The binder covers one face of a cyclic nucleotide-binding domain-containing protein from the Bacillus cereus group. This surface is built mostly of β-strands, with hydrophobic side chains in the middle and charged or polar residues around the rim.

The target sequence is: MKKICNSIKLAEYMKQNNIDSFFSNDMKPYMELIFFKKNEFICRENEEIDYLFFFVEGKAKAFNTLSNGKSVLLCFYDSLQLLGDVELIHSQKTASNVQVMADSYCVGLPLGKVRHQLFHDAKFL

The starting design, a 74-residue minibinder, is: HNRTVSAPIDTPEKAERFLDQFERFLENGSTEGFEPATAAVLRALGEIFPPEELRELYEFVKENPGGAVVVKAN

The binder's second strand pairs with the target backbone at L74 and F76. Its second and third helices, with the loop between them, lie over target K59, K61, F63, L74, F76 and M101. Plausible as they may be, all the structures and binding effects described here are computed predictions, not measurements. Each variant is made from, and compared with, the best design so far, called the incumbent.

## Variant 1: positions 48 and 74

The replacements are I to W at position 48 and N to S at position 74. Binder I48, in helix 2, rests against target K59 and D78, with a backbone hydrogen bond to K59; binder N74 touches target S79. If you make both, predicted binding goes down, and the model cannot place the binder reliably. Tryptophan may be too bulky here, though the serine could also contribute.

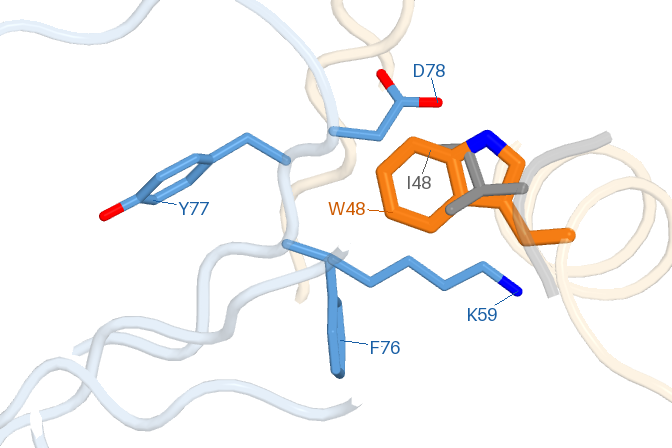
I to W at position 48 near target K59 and D78, with the old side chain gray, the new one orange and target residues blue. Each close-up shows one of several predicted models, with close polar atoms joined by dashes; only those that persist from model to model count as bonds in the text.

## Variant 2: positions 49, 50 and 57

Here we have F to I at position 49, P to K at 50 and L to M at 57. Binder F49 and L57 both cover target F76 and M101; F49 also contacts target K59, which P50 only grazes. Due to these replacements, the predicted interaction is severely undermined. No dependable arrangement emerges, perhaps because the aromatic ring is gone and a new positive charge sits near K59.

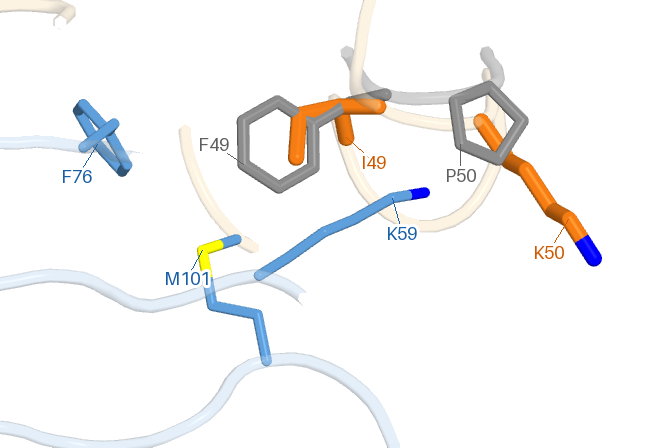
F to I at 49 and P to K at 50, with target K59, F76 and M101.

## Variant 3: positions 48, 68 and 73

This variant combines I to T at position 48, A to K at 68 and A to D at 73. Binder I48 lies against target K59 and D78, A68 pairs with the backbone of target L74, and A73 brushes target D78 and S79. The expected effect on affinity is strongly detrimental. The docking is uncertain, but threonine offers less hydrophobic surface and aspartate might repel D78.

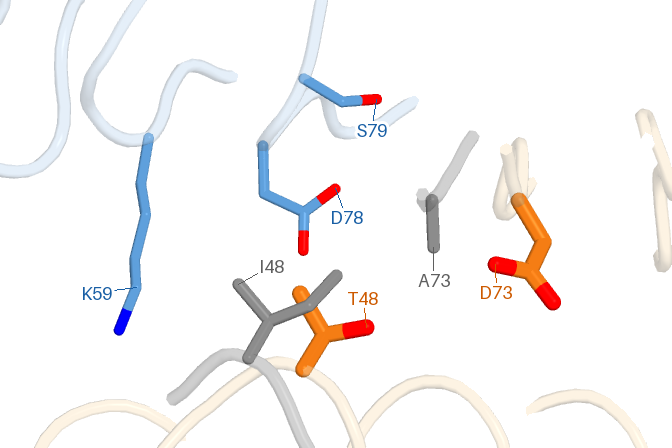
I to T at 48 and A to D at 73, with target K59, D78 and S79.

## Variant 4: positions 49 and 53

Next come F to Y at position 49, which contacts target K59, F76 and M101, and E to P at 53, which forms a salt bridge with K59. The variant gives a large predicted affinity loss and no trustworthy complex. Proline removes the charge and may distort helix 3, so tyrosine cannot be judged separately.

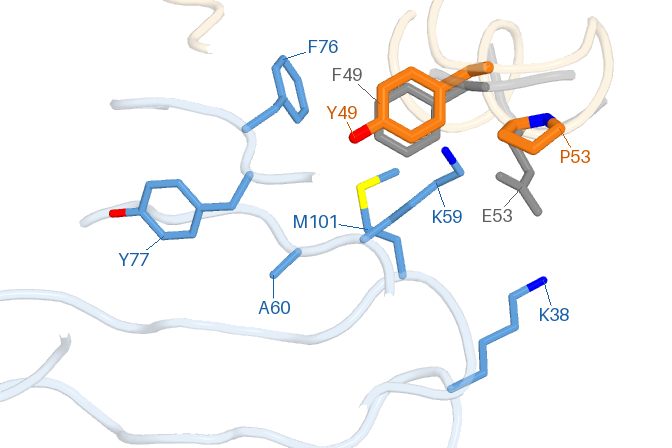
F to Y at 49 and E to P at 53, with target K59, F76 and M101.

## Variant 5: positions 45, 53 and 60

The replacements are L to K at position 45, E to H at 53 and F to I at 60. Binder L45 touches target F76, E53 pairs with target K59, and F60 spans target K61, F63 and L74. If you make all three, predicted binding drops sharply, with no settled position for the binder. Weakening two hydrophobic contacts and a salt bridge together is probably too much.

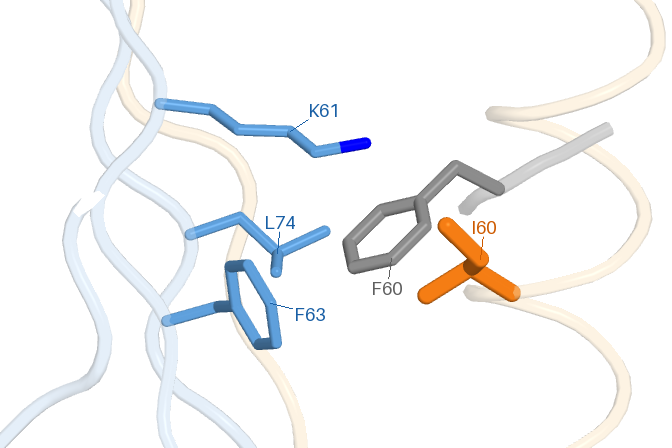
F to I at 60, laid onto the earlier design's pose, with target K61, F63 and L74.

## Variant 6: positions 45 and 57

This one pairs L to F at position 45 with L to K at 57. Both leucines contact target F76, and L57 also reaches target M101. Due to the pair, the modelled interaction is badly undermined, and the geometry is unresolved. Burying lysine against a greasy patch should be costly, and phenylalanine may crowd it.

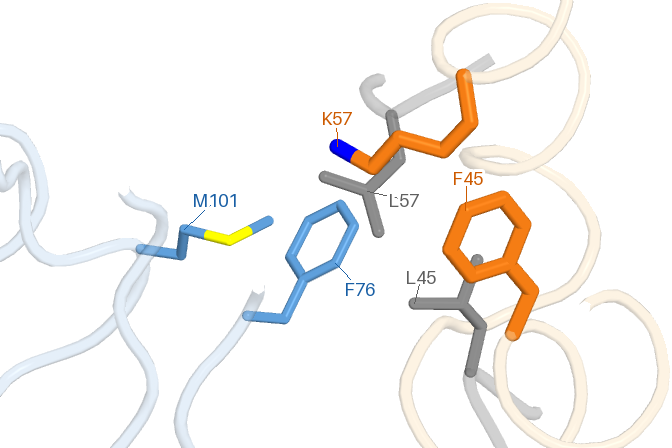
L to F at 45 and L to K at 57, with target F76 and M101.

## Variant 7: positions 66 and 68

Here the replacements are G to P at position 66 and A to E at 68. Binder G66, in the loop before strand 2, skims target V72, while A68 hydrogen-bonds to the backbone of target L74. The predicted effect on affinity is beneficial, and this becomes the incumbent.

Binder P66 now lies against target V72 and L74, and E68 keeps the backbone bond while leaning on target L73. The added packing, perhaps with a stiffer loop, seems to outweigh two lost contacts, binder N2 with target S79 and binder V61 with target L74.

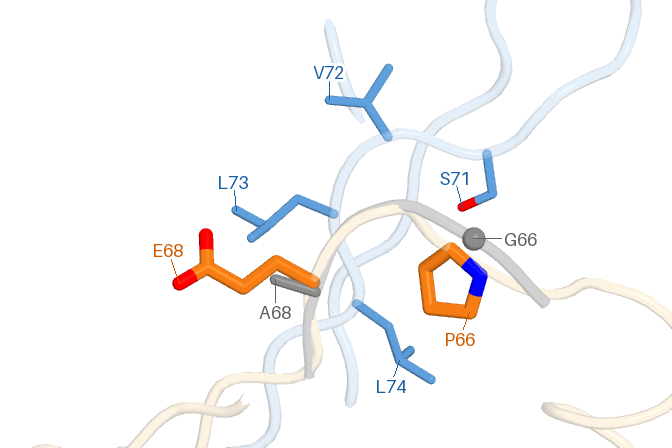
G to P at 66 and A to E at 68, with target V72, L73 and L74.

## Variant 8: positions 45, 69 and 72

We now have L to K at position 45, V to I at 69 and K to L at 72. Binder L45 and V69 touch target F76; binder K72 rests on target C75 and makes backbone bonds to F76 and D78. The result is a large predicted affinity loss, without a reliable docking. As in variant 5, a charge beside F76 is a likely contributor.

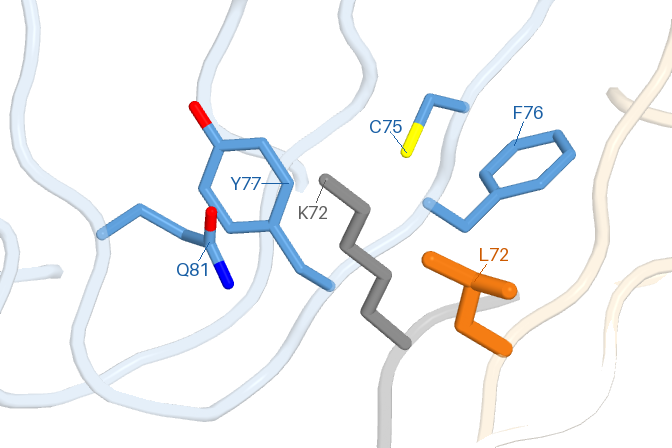
K to L at 72, laid onto the earlier design's pose, with target C75, F76 and Q81.

## Variant 9: positions 49 and 65

The replacements are F to L at position 49, over target K59, F76 and M101, and P to I at 65, which has no persistent contact. If you make them, predicted binding falls steeply, and the placement becomes uncertain. Since only F49 makes steady contact, I suspect leucine cannot fill the space its ring occupies.

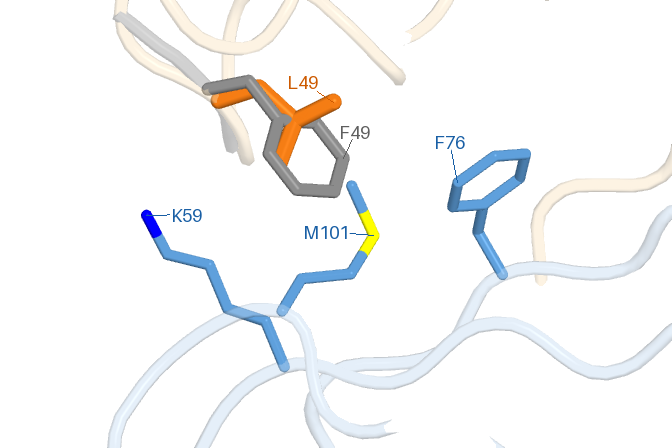
F to L at 49, with target K59, F76 and M101.

## Variant 10: positions 45, 49 and 68

This variant carries L to I at position 45, F to Q at 49 and E to F at 68. Binder L45 and F49 both touch target F76, and E68 lies along target L73 and L74. Due to these replacements, the predicted interaction is greatly weakened. No credible complex forms, again suggesting a need for F49, although its replacements always come with others.

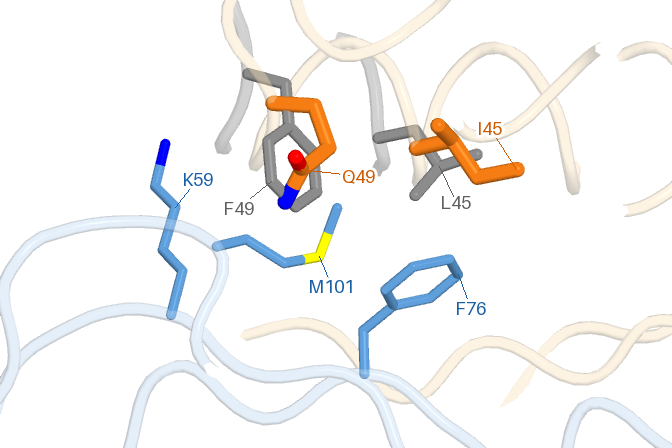
L to I at 45 and F to Q at 49, with target K59, F76 and M101.

## Variant 11: positions 66 and 70

Next are P to E at position 66 and V to H at 70. Binder P66 contacts target V72 and L74; V70 sits on target L73 and C75, with backbone bonds to L74 and F76. The expected effect on affinity is severely detrimental, and the binding mode is unclear. Both put polar groups on hydrophobic surface, and histidine is less suited to a strand than valine.

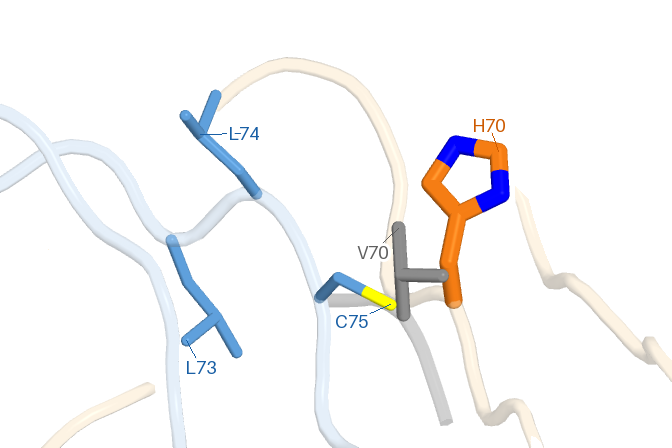
V to H at 70, with target L73, L74 and C75.

## Variant 12: positions 66, 70 and 73

The replacements are P to G at position 66, V to I at 70 and A to M at 73. Binder P66 contacts target V72 and L74, V70 covers target L73 and C75, and A73 grazes target D78 and S79. The variant shows a predicted affinity loss. Binder I70 and M73 reproduce the old contacts, but G66 makes only glancing ones and E68 leaves target L73, which points to the missing proline.

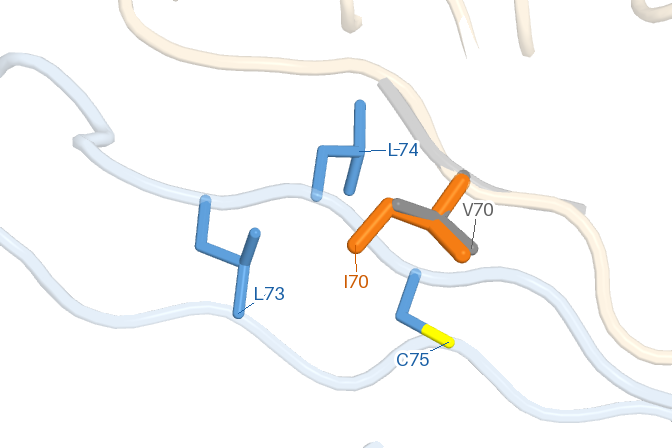
V to I at 70, with target L73, L74 and C75.

## Variant 13: positions 65, 70 and 73

This time P to L at position 65 accompanies V to I at 70 and A to M at 73. Binder P65 has no steady partner, V70 covers target L73 and C75, and A73 brushes target D78 and S79. If you make these three, predicted binding goes up, giving a new incumbent.

Binder L65 only skims target L74, and I70 and M73 keep the same partners. Elsewhere, binder F60 and V61 gain contact with target F76, and V61 regains L74, while binder P66 leaves L74 and G67 loses a backbone bond to target V72. Helix 3 may be seated better. Variant 12 shares two of these replacements, so the difference between them lies in the loop, at 65, 66 or both.

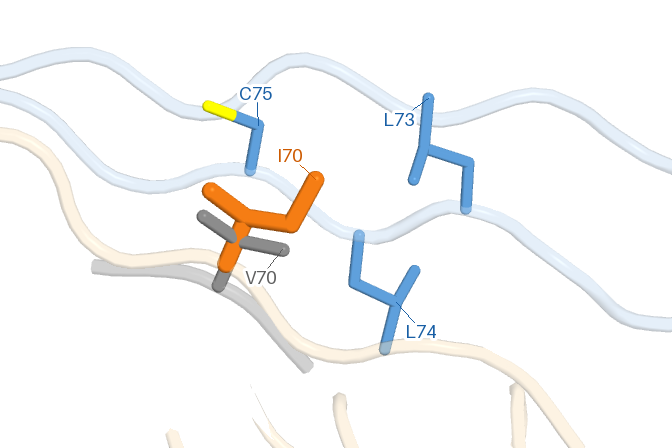
V to I at 70, beside target L73, L74 and C75.

## Variant 14: positions 10 and 69

Here we have D to E at position 10, which grazes target S71, and V to F at 69, which contacts target F76. Due to the pair, the predicted interaction is undermined. Binder E10 has no steady contact, and F69 reaches target L74 as well as F76, but binder N64 loses L74. The larger ring may be displacing a neighbour.

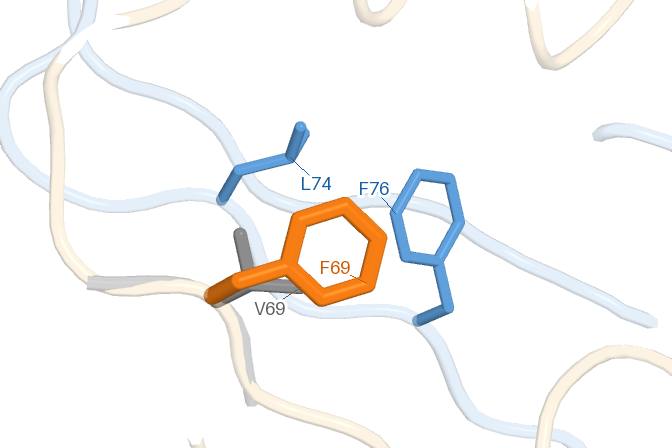
V to F at 69, with target L74 and F76.

## Variant 15: positions 57 and 65

The replacements are L to G at position 57, over target F76 and M101, and L to F at 65, which skims target L74. The predicted effect on affinity is strongly detrimental. The binder shifts: G57 merely brushes target K61, and F65 finds target F63. Other contacts form, but binder L45, I48 and F60 lose target F76, K59 and K61, respectively. Glycine probably leaves a cavity and loosens the helix.

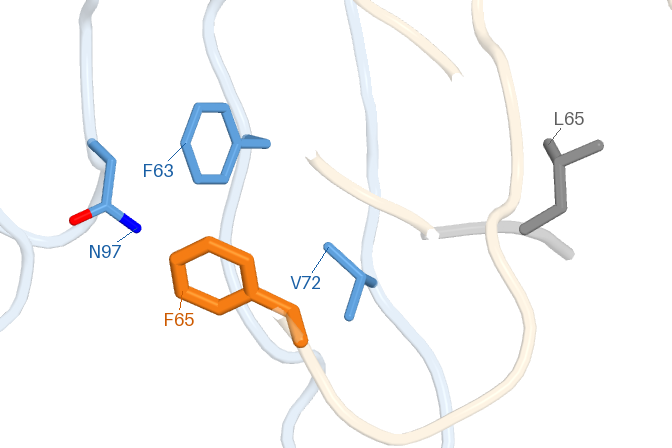
L to F at 65, with the old binder laid onto the new pose and target F63, V72 and N97 drawn.

## Variant 16: positions 66, 68 and 73

Three starting residues return: P to G at position 66, E to A at 68 and M to A at 73. Binder P66 and M73 touch the target only lightly, while E68 leans on target L73 and bonds to the backbone of V72 and L74. The variant brings a large predicted affinity loss. Those bonds survive and binder G67 adds one, but A68 misses target L73 and binder F60 leaves target F76. Strand pairing alone seems insufficient without the surrounding packing.

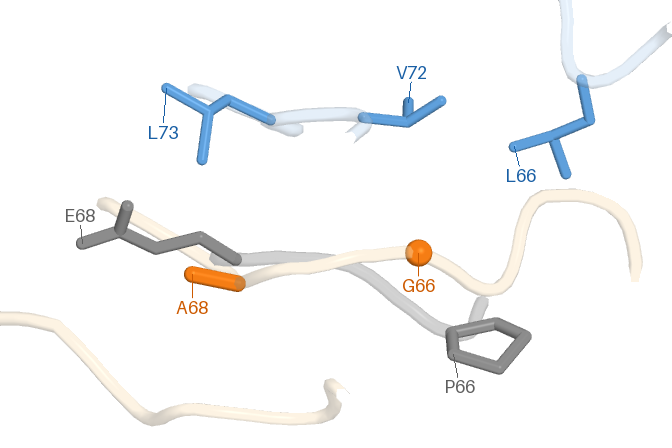
P to G at 66 and E to A at 68, with target L66, V72 and L73.

## Variant 17: positions 50 and 57

This variant has P to D at position 50, which grazes target K59, and L to I at 57, which covers target F76 and M101. If you make both, predicted binding goes up, and the variant takes over as incumbent.

Both new residues keep the same partners. Binder E53 now also packs against target K59, and E56 forms a salt bridge with target K38, although binder I70 leaves target L73 and K72 loses its backbone bond to target D78. Isoleucine preserves hydrophobic bulk and aspartate may suit the nearby lysine, but their contributions cannot be separated.

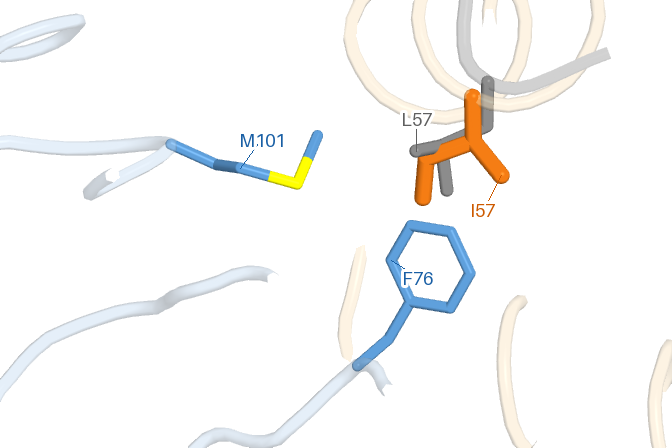
L to I at 57, with target F76 and M101.

## Variant 18: positions 56 and 73

Next are E to M at position 56, the partner of target K38, and M to N at 73, which brushes target D78 and S79. Due to these replacements, the modelled interaction is weakened. Binder N73 makes the same faint contacts, whereas M56 hardly reaches K38, so the lost salt bridge is the likelier cause.

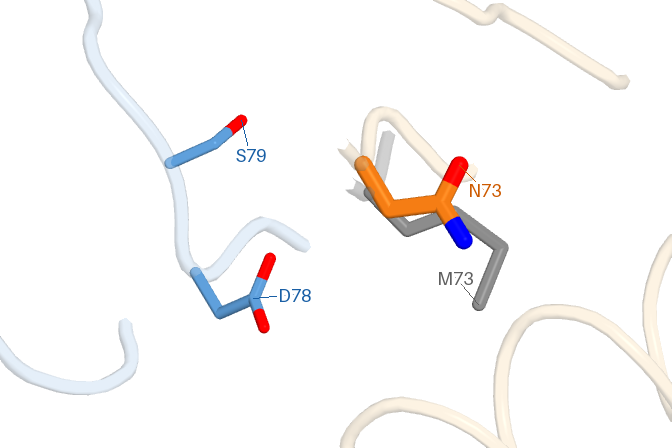
M to N at 73, with target D78 and S79.

## Variant 19: positions 45, 48 and 68

The replacements are L to I at position 45, I to Q at 48 and E to Q at 68. Binder L45 touches target F76, I48 lies on target K59 and D78, and E68 leans on target L73. The expected effect on affinity is strongly detrimental. Backbone bonds persist, but I45 has no steady contact, Q48 stops packing on K59, and Q68 leaves L73. These three packing losses probably add up.

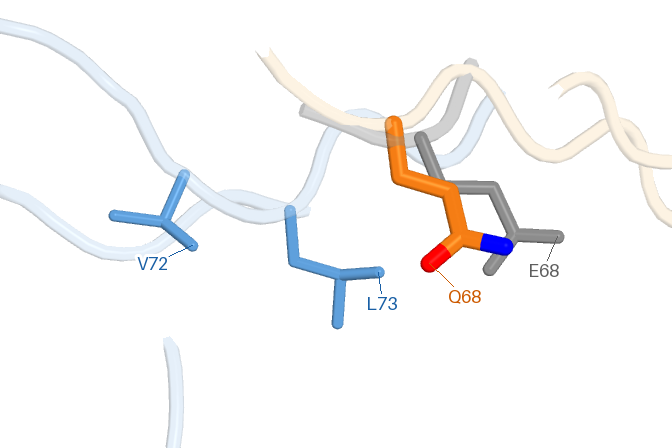
E to Q at 68, with target V72 and L73.

## What this target wants

The best design is variant 17, which also carries the replacements from variants 7 and 13. Its predicted binding is far better than the starting design's, and its interface is modelled with confidence.

Its sequence is: HNRTVSAPIDTPEKAERFLDQFERFLENGSTEGFEPATAAVLRALGEIFDPEELREIYEFVKENLPGEVIVKMN

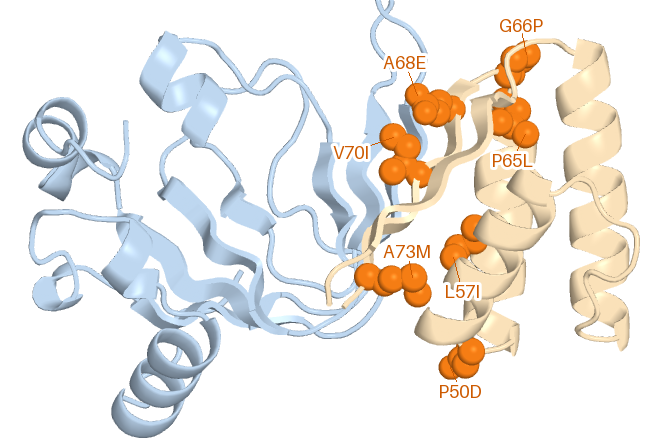
The final complex, with the target pale blue, the binder pale orange and side chains that differ from the start as orange spheres.

The predictions favor a hydrophobic cluster around target F76, supplied by binder L45, F49, I57, F60, V61 and V69. Position 49 appears to need phenylalanine, 45 leucine, and 57 a medium aliphatic side chain. Binder F60 extends the cluster to target K61, F63 and L74.

They also favor strand pairing through binder positions 68, 70 and 72, with glutamate at 68, valine or isoleucine at 70, and proline at 66 in the preceding loop. At the rim, acidic binder residues at 53 and 56 meet target K59 and K38, while binder I48 rests against target K59 and D78.

The things to avoid appear to be charges or cavities beside target F76, extra bulk at binder positions 48 and 69, polar replacements at 48 and 70, and loss of either salt bridge. Because every variant changes several residues, these preferences are inferences from combinations.